Side-chain substitutions in an antibody Fv against an L,D-TPase catalytic domain-containing protein

The starting design is an antibody Fv, a pair of heavy and light variable domains, set against several strands and adjoining loops of an L,D-TPase catalytic domain-containing protein. All structures and binding outcomes here are computed, and none has been checked by experiment.

Target sequence, possibly one domain of the full protein: MRWLIALLCISVVSLSHASTAPTLRGKPVDKVLVVKSERKLHLMGRGEVLKSYRISLGKEPTGAKVREGDLRTPEGFYWIDWRKTSDKYNLSMHISYPNARDAANARKKGVSAGGMIMIHGTPLDDEYPEWFFSTLDWTEGCIAMRNADMREVWSLVQDGTLIEIRP

Starting design: VH: EVQLVQSGAEVKKPGESLKISCKGSGYTFTLYWIGWVRQMPGKGLEWMGIISTDTSFTRYSPSFQGQVTISADKSITTAYLQWSSLKASDTAMYYCARLNSQGDMLAFDLWGQGTLVTVSS VL: DIVMTQTPLSSPVTLGQPASISCRSSQSLLDPLGDNELSWLQQRPGQPPRLLIYEASGRASGVPDRFSGSGAGTDFTLKISRVEAEDVGVYYCMQSLEFPWTFGGGTKVEIK

A model of the two together, with the target as the first chain:
């Protein structure tokens, strides 16, 4: 018995769909809120706190960053604009410091505002354990968190997300 | 085979619109930002802006904000630079470049061949 | 904006001899992560730029070991240990510490 198999060439066109925003509790993260006095980073969705994480700040944790080298973490409104990986911290997300206000203020004082302010994990393969870092404000001005928390935040926060940093 | 291929040279008149393209191939397009760089005749390099190819979030140099539009279509792994109304002063070579931000690098590690735009009255 | 100043503007060199190019920034390029955010690019005649050095001293893939970068803060140097004919072109430094990212004015290397 022979039957003719018609070869239907189904062209599977791989359409690259626009990425759908990741969600938490059914809501996309549309804002990151850092409250420095609480040492907390909050993922926000539609006005609600979806999840919160413990963070570390710069070694001078009180007061907004105003110049390069002041060891302070910025305060105000920024974008999480781009991100990078590194052998030191694995995952880092860039905060758009300085904003126009920071730059104008630094210019008025004749100083550099600084830059490269990140949200990142804890050092990989360091002599101190991760819990030790989580008890300190140890950065040069960046916002640091446990590596497991950083991996989760990385997966939930997209480039272009608003970040507000409060005292 | 890892490459950025730009659209061909353009000769335009002032007031015309233009959209030039930069197609990435041989790598995962959405893992890298794309930047645009201008080189005026006989001059150095000027950074125009960058775009997240995954989210289309864009940052512009203040000198180019409102003067051009940077966009991307990840479904065809292509970034674009666009003018709504060209000026004679837009005559230049335009490069796209890939921003590598992985493995302790932050640099434009891959460059397109350039698109010469000539705007003459 | 961070101003990047290159010297010399032109560096005629004898084939096989070293070349040294200086780049100075108007402010420190050292970031809070401890990295200097400076790249060196080569542009051969009629060609697009090519990455040589990233983060002041890291050599990009495929770049010969005769190219080396050094420096920190505000003062950076690109060295070519033995200039070859293919090294003719314009060399640019670029800072990526803060927007807008800016380039030096370029240094032309040519064989005398």
């Amino acid at each position: 018995m022979r039957w003719l198999i018609a070869l239907l060439c189904i062209s599977v066109v791989s359409l690259s769909h626009a990425s759908t925003a990741p969600t938490l509790r059914g809501k996309p993260v549309d804002k990151v809120l850092v409250v420095k006095s609480e040492r907390k980073l909050h993922l926000m969705g539609r006005g609600e706190v979806l999840k919160s994480y413990r963070i570390s700040l710069g070694k001078e944790p009180t007061g907004a960053k105003v110049r390069e080298g002041d060891l302070r973490t910025p305060e105000g409104f920024y974008w999480i604009d781009w991100r990078k990986t590194s052998d030191k911290y694995n995952l880092s997300m860039h905060i758009s410091y300085p904003n126009a206000r920071d730059a104008a203020n630094a210019r008025k004082k004749g100083v550099s505002a600084g830059g490269m302010i990140m949200i990142h994990g804890t050092p990989l393969d360091d002599e101190y354990p991760e819990w030790f870092f989580s008890t300190l404000d140890w950065t040069e001005g960046c916002i640091a968190m446990r590596n497991a928390d950083m991996r989760e935040v990385w997966s939930l926060v997209q480039d272009g997300t608003l970040i507000e940093i409060r005292p | 085979e890892v490459q950025l291929v730009q659209s061909g040279a353009e000769v335009k008149k002032p007031g015309e619109s233009l959209k030039i393209s930069c197609k990435g191939s041989g790598y995962t397009f959405t893992l890298y930002w794309i930047g645009w760089v201008r080189q005026m005749p006989g001059k150095g390099l000027e950074w125009m802006g960058i775009i997240s190819t995954d989210t289309s979030f864009t940052r512009y140099s203040p000198s180019f904000q409102g003067q051009v539009t940077i966009s991307a279509d990840k479904s065809i792994t292509t970034a674009y630079l666009q003018w709504s109304s060209l000026k004679a002063s837009d005559t230049a070579m335009y490069y796209c470049a890939r921003l590598n931000s992985q493995g302790d690098m932050l640099a434009f590690d891959l460059w397109g061949q350039g698109t010469l735009v000539t705007v003459s009255s | 904006d961070i101003v990047m100043t290159q010297t010399p503007l032109s560096s005629p060199v004898t084939l096989g001899q070293p070349a040294s190019i200086s780049c100075r920034s108007s402010q420190s390029l050292l970031d809070p992560l401890g990295d200097n955010e400076l790249s060196w690019l080569q542009q051969r005649p009629g060609q697009p730029p090519r990455l040589l050095i990233y983060e002041a001293s890291g050599r990009a893939s495929g770049v010969p070991d005769r190219f080396s970068g050094s420096g920190a803060g505000t003062d950076f140097t690109l060295k070519i240990s033995r200039v070859e004919a293919e090294d003719v072109g314009v060399y640019y430094c670029m800072q990526s510490l803060e927007f807008p990212w800016t380039f030096g004015g370029g240094t032309k290397v040519e064989i005398k």

Binder residues carry the prefix H: for the heavy chain or L: for the light chain, and target residues have no prefix. Numbering runs sequentially along each chain and follows no antibody scheme.

On the heavy side, H:Trp33 rests against the target's Asp81, Trp82 and Asp159, H:Phe57 lies on Trp79, and H:Arg59 forms a salt bridge with Asp81. CDR-H3 follows the target from Arg83 to Asp87, largely through hydrogen bonds involving backbone atoms. On the light side, CDR-L1 covers Tyr89, Met116 and Met118, while L:Glu55 pairs with Lys84. Each variant is compared with the working design, meaning the best design up to that point.

1. L:G34E, in CDR-L1, leaves predicted binding about the same. The glycine has no stable contact with the target, whereas the glutamate leans on Lys88 and hydrogen-bonds to Tyr89. Elsewhere, L:Asp31 gains a salt bridge to Lys84 and L:Leu97 settles against Met116. The added contacts bring no clear benefit in this setting, so the working design keeps its glycine.

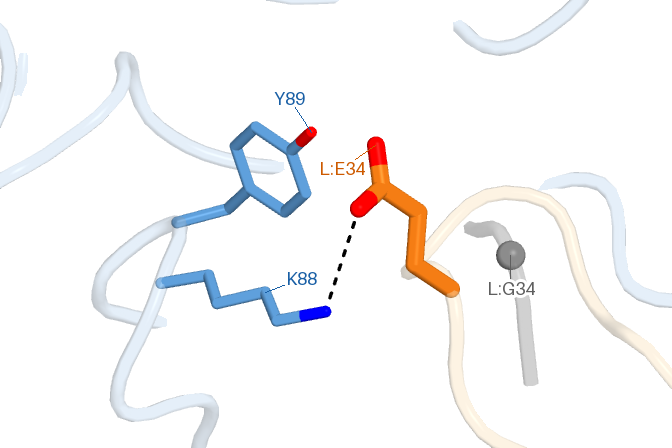
L:G34E beside Lys88 and Tyr89, with the old side chain in gray, the new one in orange and target residues in blue. In every panel, a dashed line is a polar contact in that particular model; the text follows the consensus of the predictions, so the two can differ.

2. With H:Q102G, in CDR-H3, the modelled interaction gets weaker. The glutamine only grazes Thr85, yet the glycine variant cannot be placed on the target reliably. So faint a contact hardly explains the result, and glycine may instead make the loop too flexible to hold its neighbours in position. The glutamine stays.

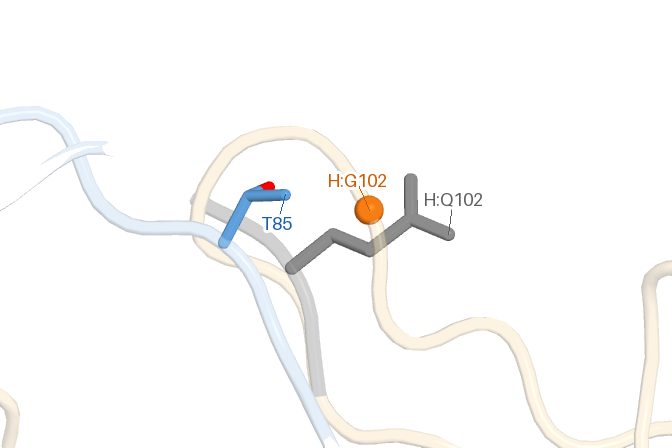
H:Q102G near the target's Thr85.

3. The CDR-H3 variant H:D104T is predicted to bind worse and is set aside. The aspartate lies against Ser86 and Asp87 and hydrogen-bonds to the backbone of Asp87, despite the closeness of their negative charges. Threonine removes that repulsion, but the binding arrangement becomes uncertain. The backbone bond may be worth more than the repulsion costs, or a branched side chain may fit the loop poorly.

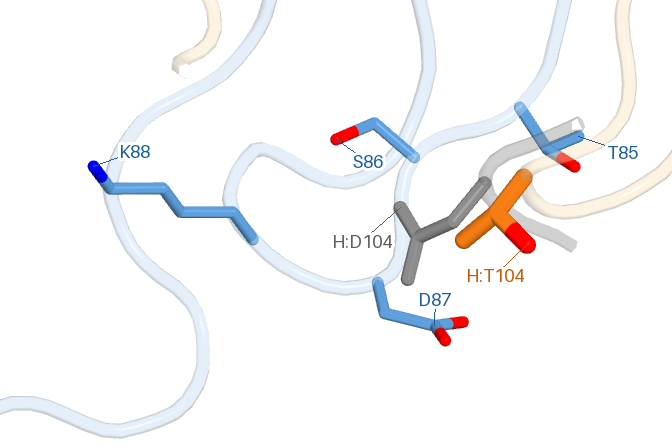
H:D104T with the target's Thr85, Ser86, Asp87 and Lys88.

4. L:L97V, in CDR-L3, makes the modelled interaction stronger. Leucine makes only glancing contact with Gly115 and Met116, while valine sits against Met116. Valine is shorter and branches closer to the backbone, which probably presents a better-fitting nonpolar surface to the methionine. The substitution joins the working design.

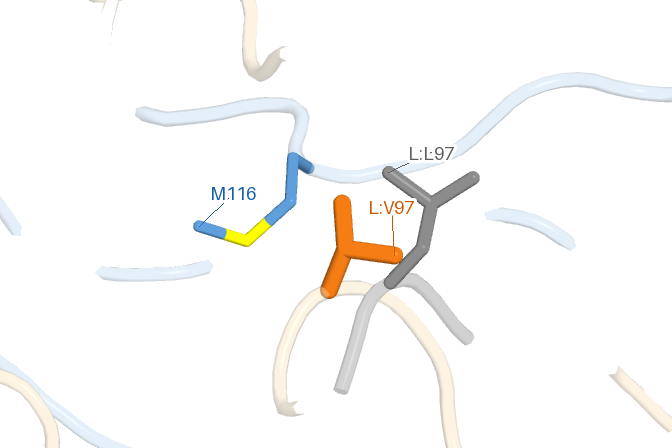
L:L97V next to the target's Met116.

5. H:S101D, in CDR-H3, is predicted to bind far worse. The serine hydrogen-bonds to the backbone of Arg83, touches Lys84 and pairs its own backbone with that of Thr85. With aspartate, no dependable pose emerges. An acid might seem attractive beside arginine and lysine, but it is larger than serine and lacks the hydroxyl's ability to donate a hydrogen bond, which plausibly matters so close to the target's backbone. Serine is retained.

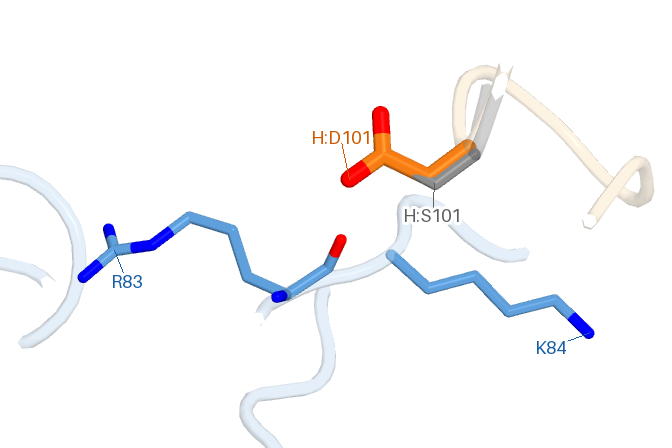
H:S101D laid onto the earlier design's pose, with the target's Arg83 and Lys84.

6. The modelled interaction gets much weaker with H:G103L, also in CDR-H3. The glycine's backbone hydrogen-bonds to Thr85, and the leucine variant finds no convincing position on the target. Glycine allows close approaches and backbone angles that other residues resist, and either property could be needed here. The working design is unchanged.

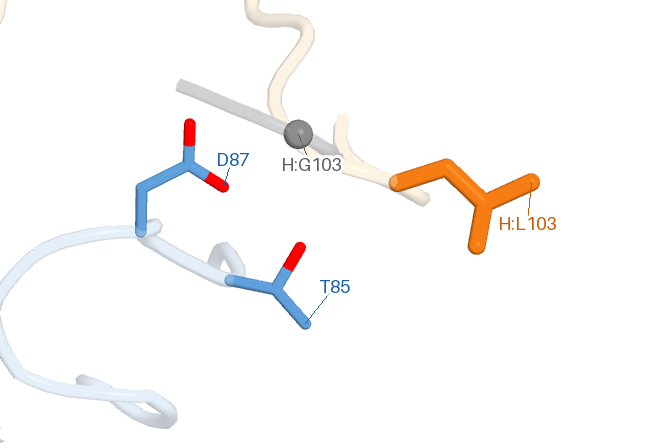
H:G103L near the target's Thr85 and Asp87.

7. With H:W33K, in CDR-H1, the design is predicted to bind far better. Tryptophan lies against Asp81, Trp82 and Asp159 and hydrogen-bonds to Asp159. Lysine preserves the packing against Trp82, hydrogen-bonds to the backbone of Asp81 and forms a salt bridge with Asp159. A positive tip on a slender hydrocarbon chain appears well matched to a patch where acids flank an aromatic ring. Further away, L:Pro32 gains contact with Met118 and the L:Gly34 backbone bonds to Lys88, while H:Thr55 loses its bond to the Asp159 backbone and L:Asp31 leaves Met116. The lysine is carried forward.

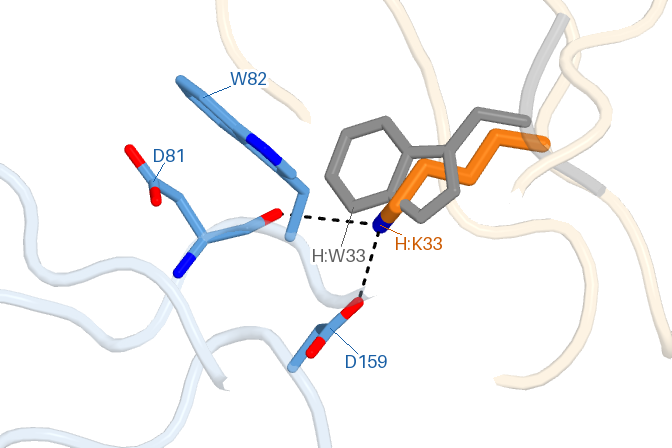
H:W33K among the target's Asp81, Trp82 and Asp159.

8. L:L33M, in CDR-L1, weakens the modelled interaction. In the working design, leucine occupies a pocket lined by Lys84, Ser86, Tyr89, Ser92, Met118 and His120. Methionine reaches much of that lining but loses Lys84 and Ser86. The L:Asp31 salt bridge to Lys84 and the L:Pro32 contact with Met118 also disappear, and gains at Met116 and Asp159 do not compensate. Both side chains are hydrophobic, so leucine's branched shape is the likely advantage, and it is kept.

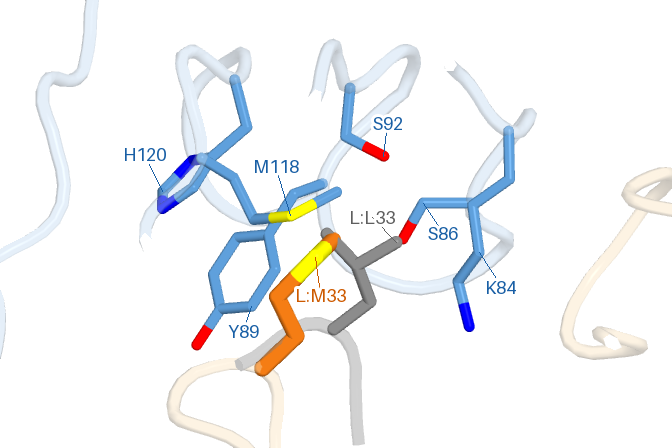
L:L33M with the target's Lys84, Ser86, Tyr89, Ser92, Met118 and His120.

9. L:G34E, now made in a design carrying H:W33K + L:L97V, is predicted to bind better. The glycine's backbone bond to Lys88 gives way to a glutamate that rests on Lys88 and Tyr89 and hydrogen-bonds to the tyrosine. H:Asp104 gains bonds to Thr85 and the Ser86 backbone, although L:Asp31 loses its salt bridge to Lys84. The same substitution was neutral in variant 1, which suggests that its value depends on how the rest of the binder is seated. It enters the working design.

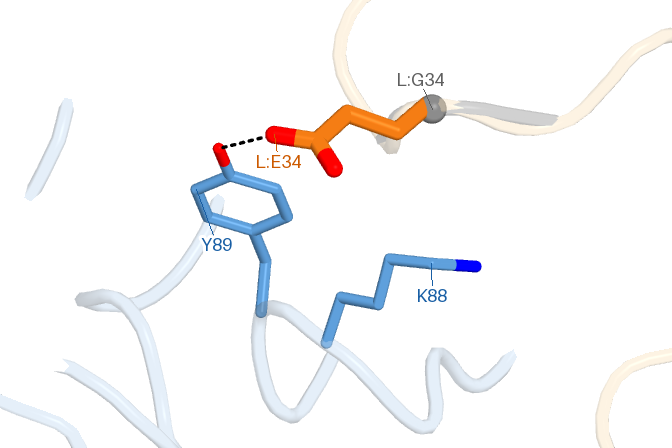
L:G34E with the target's Lys88 and Tyr89.

10. L:G58K, in CDR-L2, makes little difference to predicted binding and is not adopted. Neither glycine nor lysine holds a lasting contact with the target, so the new charge finds no steady partner. H:Asp104 exchanges its recently gained bonds to Thr85 and Ser86 for a backbone bond to Lys84, with no evident net effect.

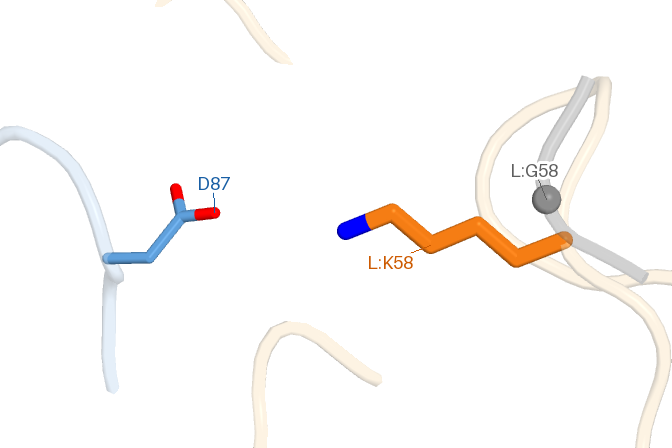
L:G58K with the target's Asp87.

11. L:E34Y, in CDR-L1, makes the modelled interaction much weaker. Tyrosine still lies against Lys88 and Tyr89 but lacks the glutamate's hydrogen bond to Tyr89. CDR-H3 also loosens, as H:Ser101 loses its packing against Lys84 and H:Asp104 its bonds to Thr85, although L:Asp31 regains its salt bridge. Glycine also lacked the Tyr89 bond and was tolerated, so the ring's bulk may be disturbing how the loops sit. Glutamate remains.

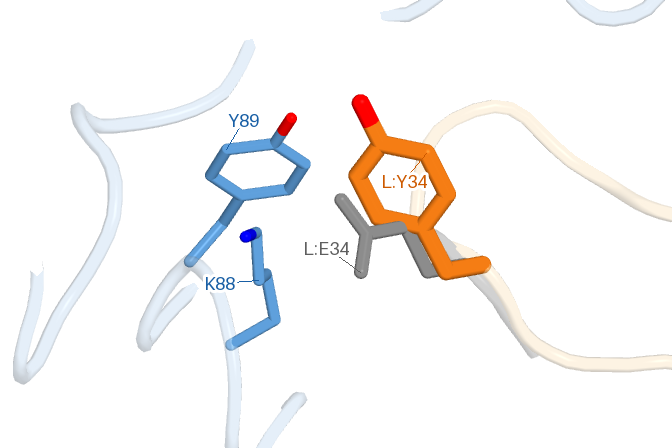
L:E34Y beside the target's Lys88 and Tyr89.

12. Predicted binding is essentially unchanged by H:M105R, in CDR-H3. Both side chains merely brush Lys84. H:Asp104 loses a hydrogen bond to Thr85, while L:Asp35 no longer sits close to the like charge of Asp87, and these changes may offset each other. The working design keeps methionine.

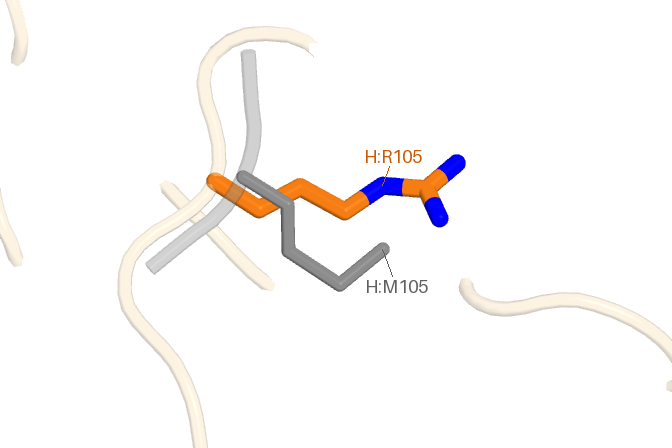
H:M105R, with no target residue close enough to be drawn.

13. The CDR-L1 variant L:L33D is predicted to bind far worse. Aspartate forms a salt bridge with Lys84 and hydrogen bonds to Ser86 and Ser92, but gives up leucine's packing against Ser92, Met118 and His120. L:Asp31 and L:Glu34 gain salt bridges, while H:Asp104 loses its bonds to Thr85 and Ser86. The new polar contacts probably cannot repay the lost nonpolar packing and the cost of stripping water from a charged group. Leucine stays in place.

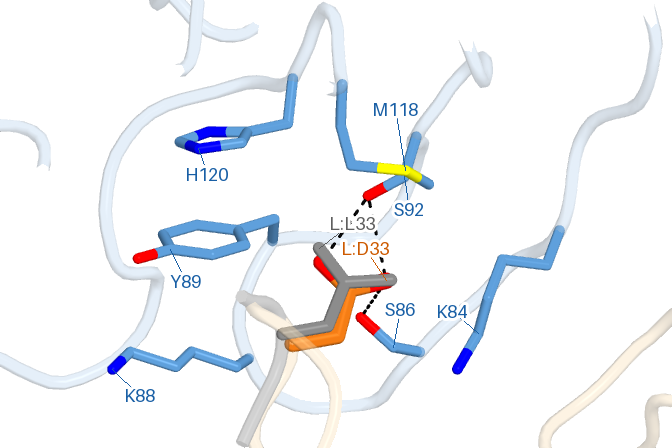
L:L33D with the target's Lys84, Ser86, Lys88, Tyr89, Ser92, Met118 and His120.

14. With H:T55H, in CDR-H2, the modelled interaction holds about level. Both residues rest against Gln158, and histidine adds a hydrogen bond to the backbone of Asp159. Threonine made such a bond in the starting design, so the ring may offer little that the smaller residue cannot. The substitution is not carried forward.

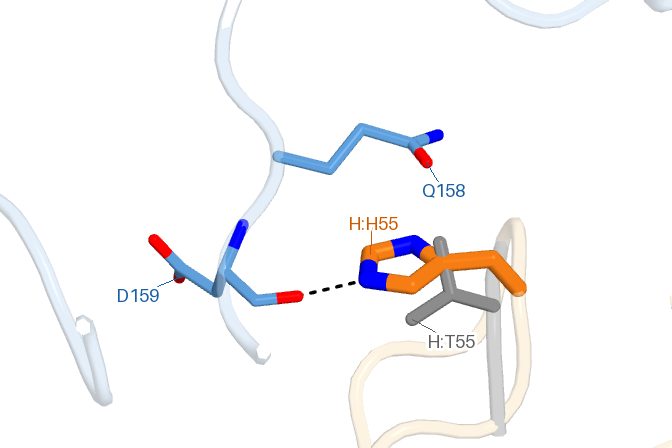
H:T55H near the target's Gln158 and Asp159.

15. L:F99V, in CDR-L3, strengthens the modelled interaction. Phenylalanine contacts Asp81 and Trp82, whereas valine touches only Trp82. H:Thr55 recovers its bond to the Asp159 backbone, and H:Leu106 loses contact with Lys84. Taking a large nonpolar ring away from Asp81 may relieve crowding around that charge, though the contacts alone do not settle the reason. Valine joins the working design.

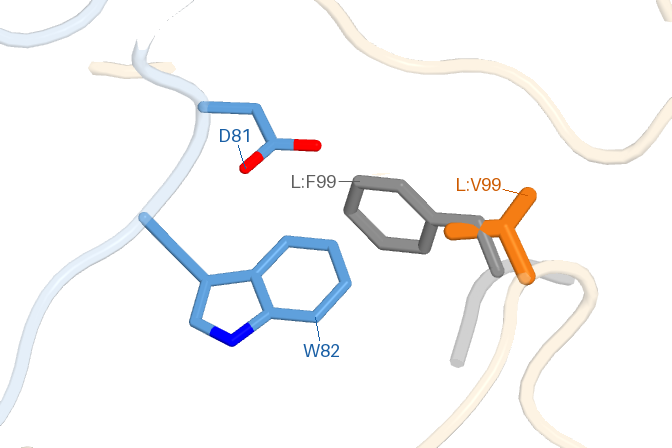
L:F99V beside the target's Asp81 and Trp82.

The best design overall carries H:W33K + L:G34E + L:L97V + L:F99V. It is predicted to bind far better than the starting design, and its interface is modelled with confidence.

Final design: VH: EVQLVQSGAEVKKPGESLKISCKGSGYTFTLYKIGWVRQMPGKGLEWMGIISTDTSFTRYSPSFQGQVTISADKSITTAYLQWSSLKASDTAMYYCARLNSQGDMLAFDLWGQGTLVTVSS VL: DIVMTQTPLSSPVTLGQPASISCRSSQSLLDPLEDNELSWLQQRPGQPPRLLIYEASGRASGVPDRFSGSGAGTDFTLKISRVEAEDVGVYYCMQSVEVPWTFGGGTKVEIK

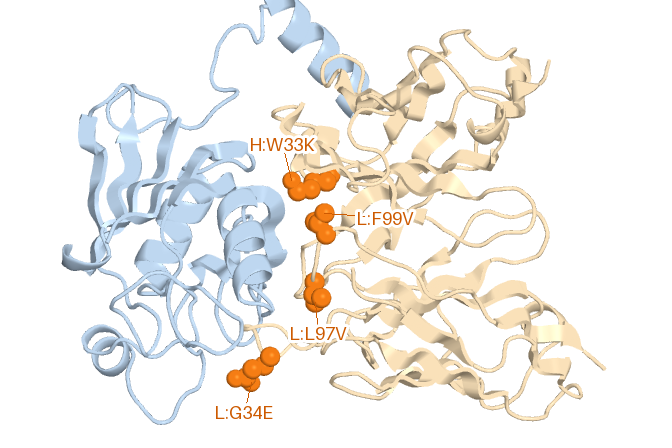
The whole final complex, with the target in pale blue, the binder in pale orange and side chains that differ from the start as orange spheres.

Against this target, the predictions favor positive residues facing the acidic patch, with H:Lys33 paired to Asp159 and H:Arg59 to Asp81. Around Lys84 and Lys88 the best model is acidic instead: L:Asp35, L:Glu37 and L:Glu55 form salt bridges, and L:Glu34 bonds to Tyr89. Among these positions, only H:33 and L:34 were tested by substitution.

For nonpolar contacts, the predictions favor compact, branched side chains: L:Leu33 in the pocket by Tyr89, Met118 and His120, L:Val97 on Met116, and L:Val99 on Trp82. The untested H:Phe57 covers Trp79, while H:Leu106 and L:Trp101 add to the packing around Trp82. CDR-H3 fares best with H:Ser101, H:Gln102, H:Gly103 and H:Asp104 left intact along the target's backbone, whereas H:55, H:105 and L:58 tolerate the substitutions tried without benefit. The changes most strongly disfavored are an acid at H:101 or in the L:33 pocket, bulk at H:103, and an aromatic ring at L:34.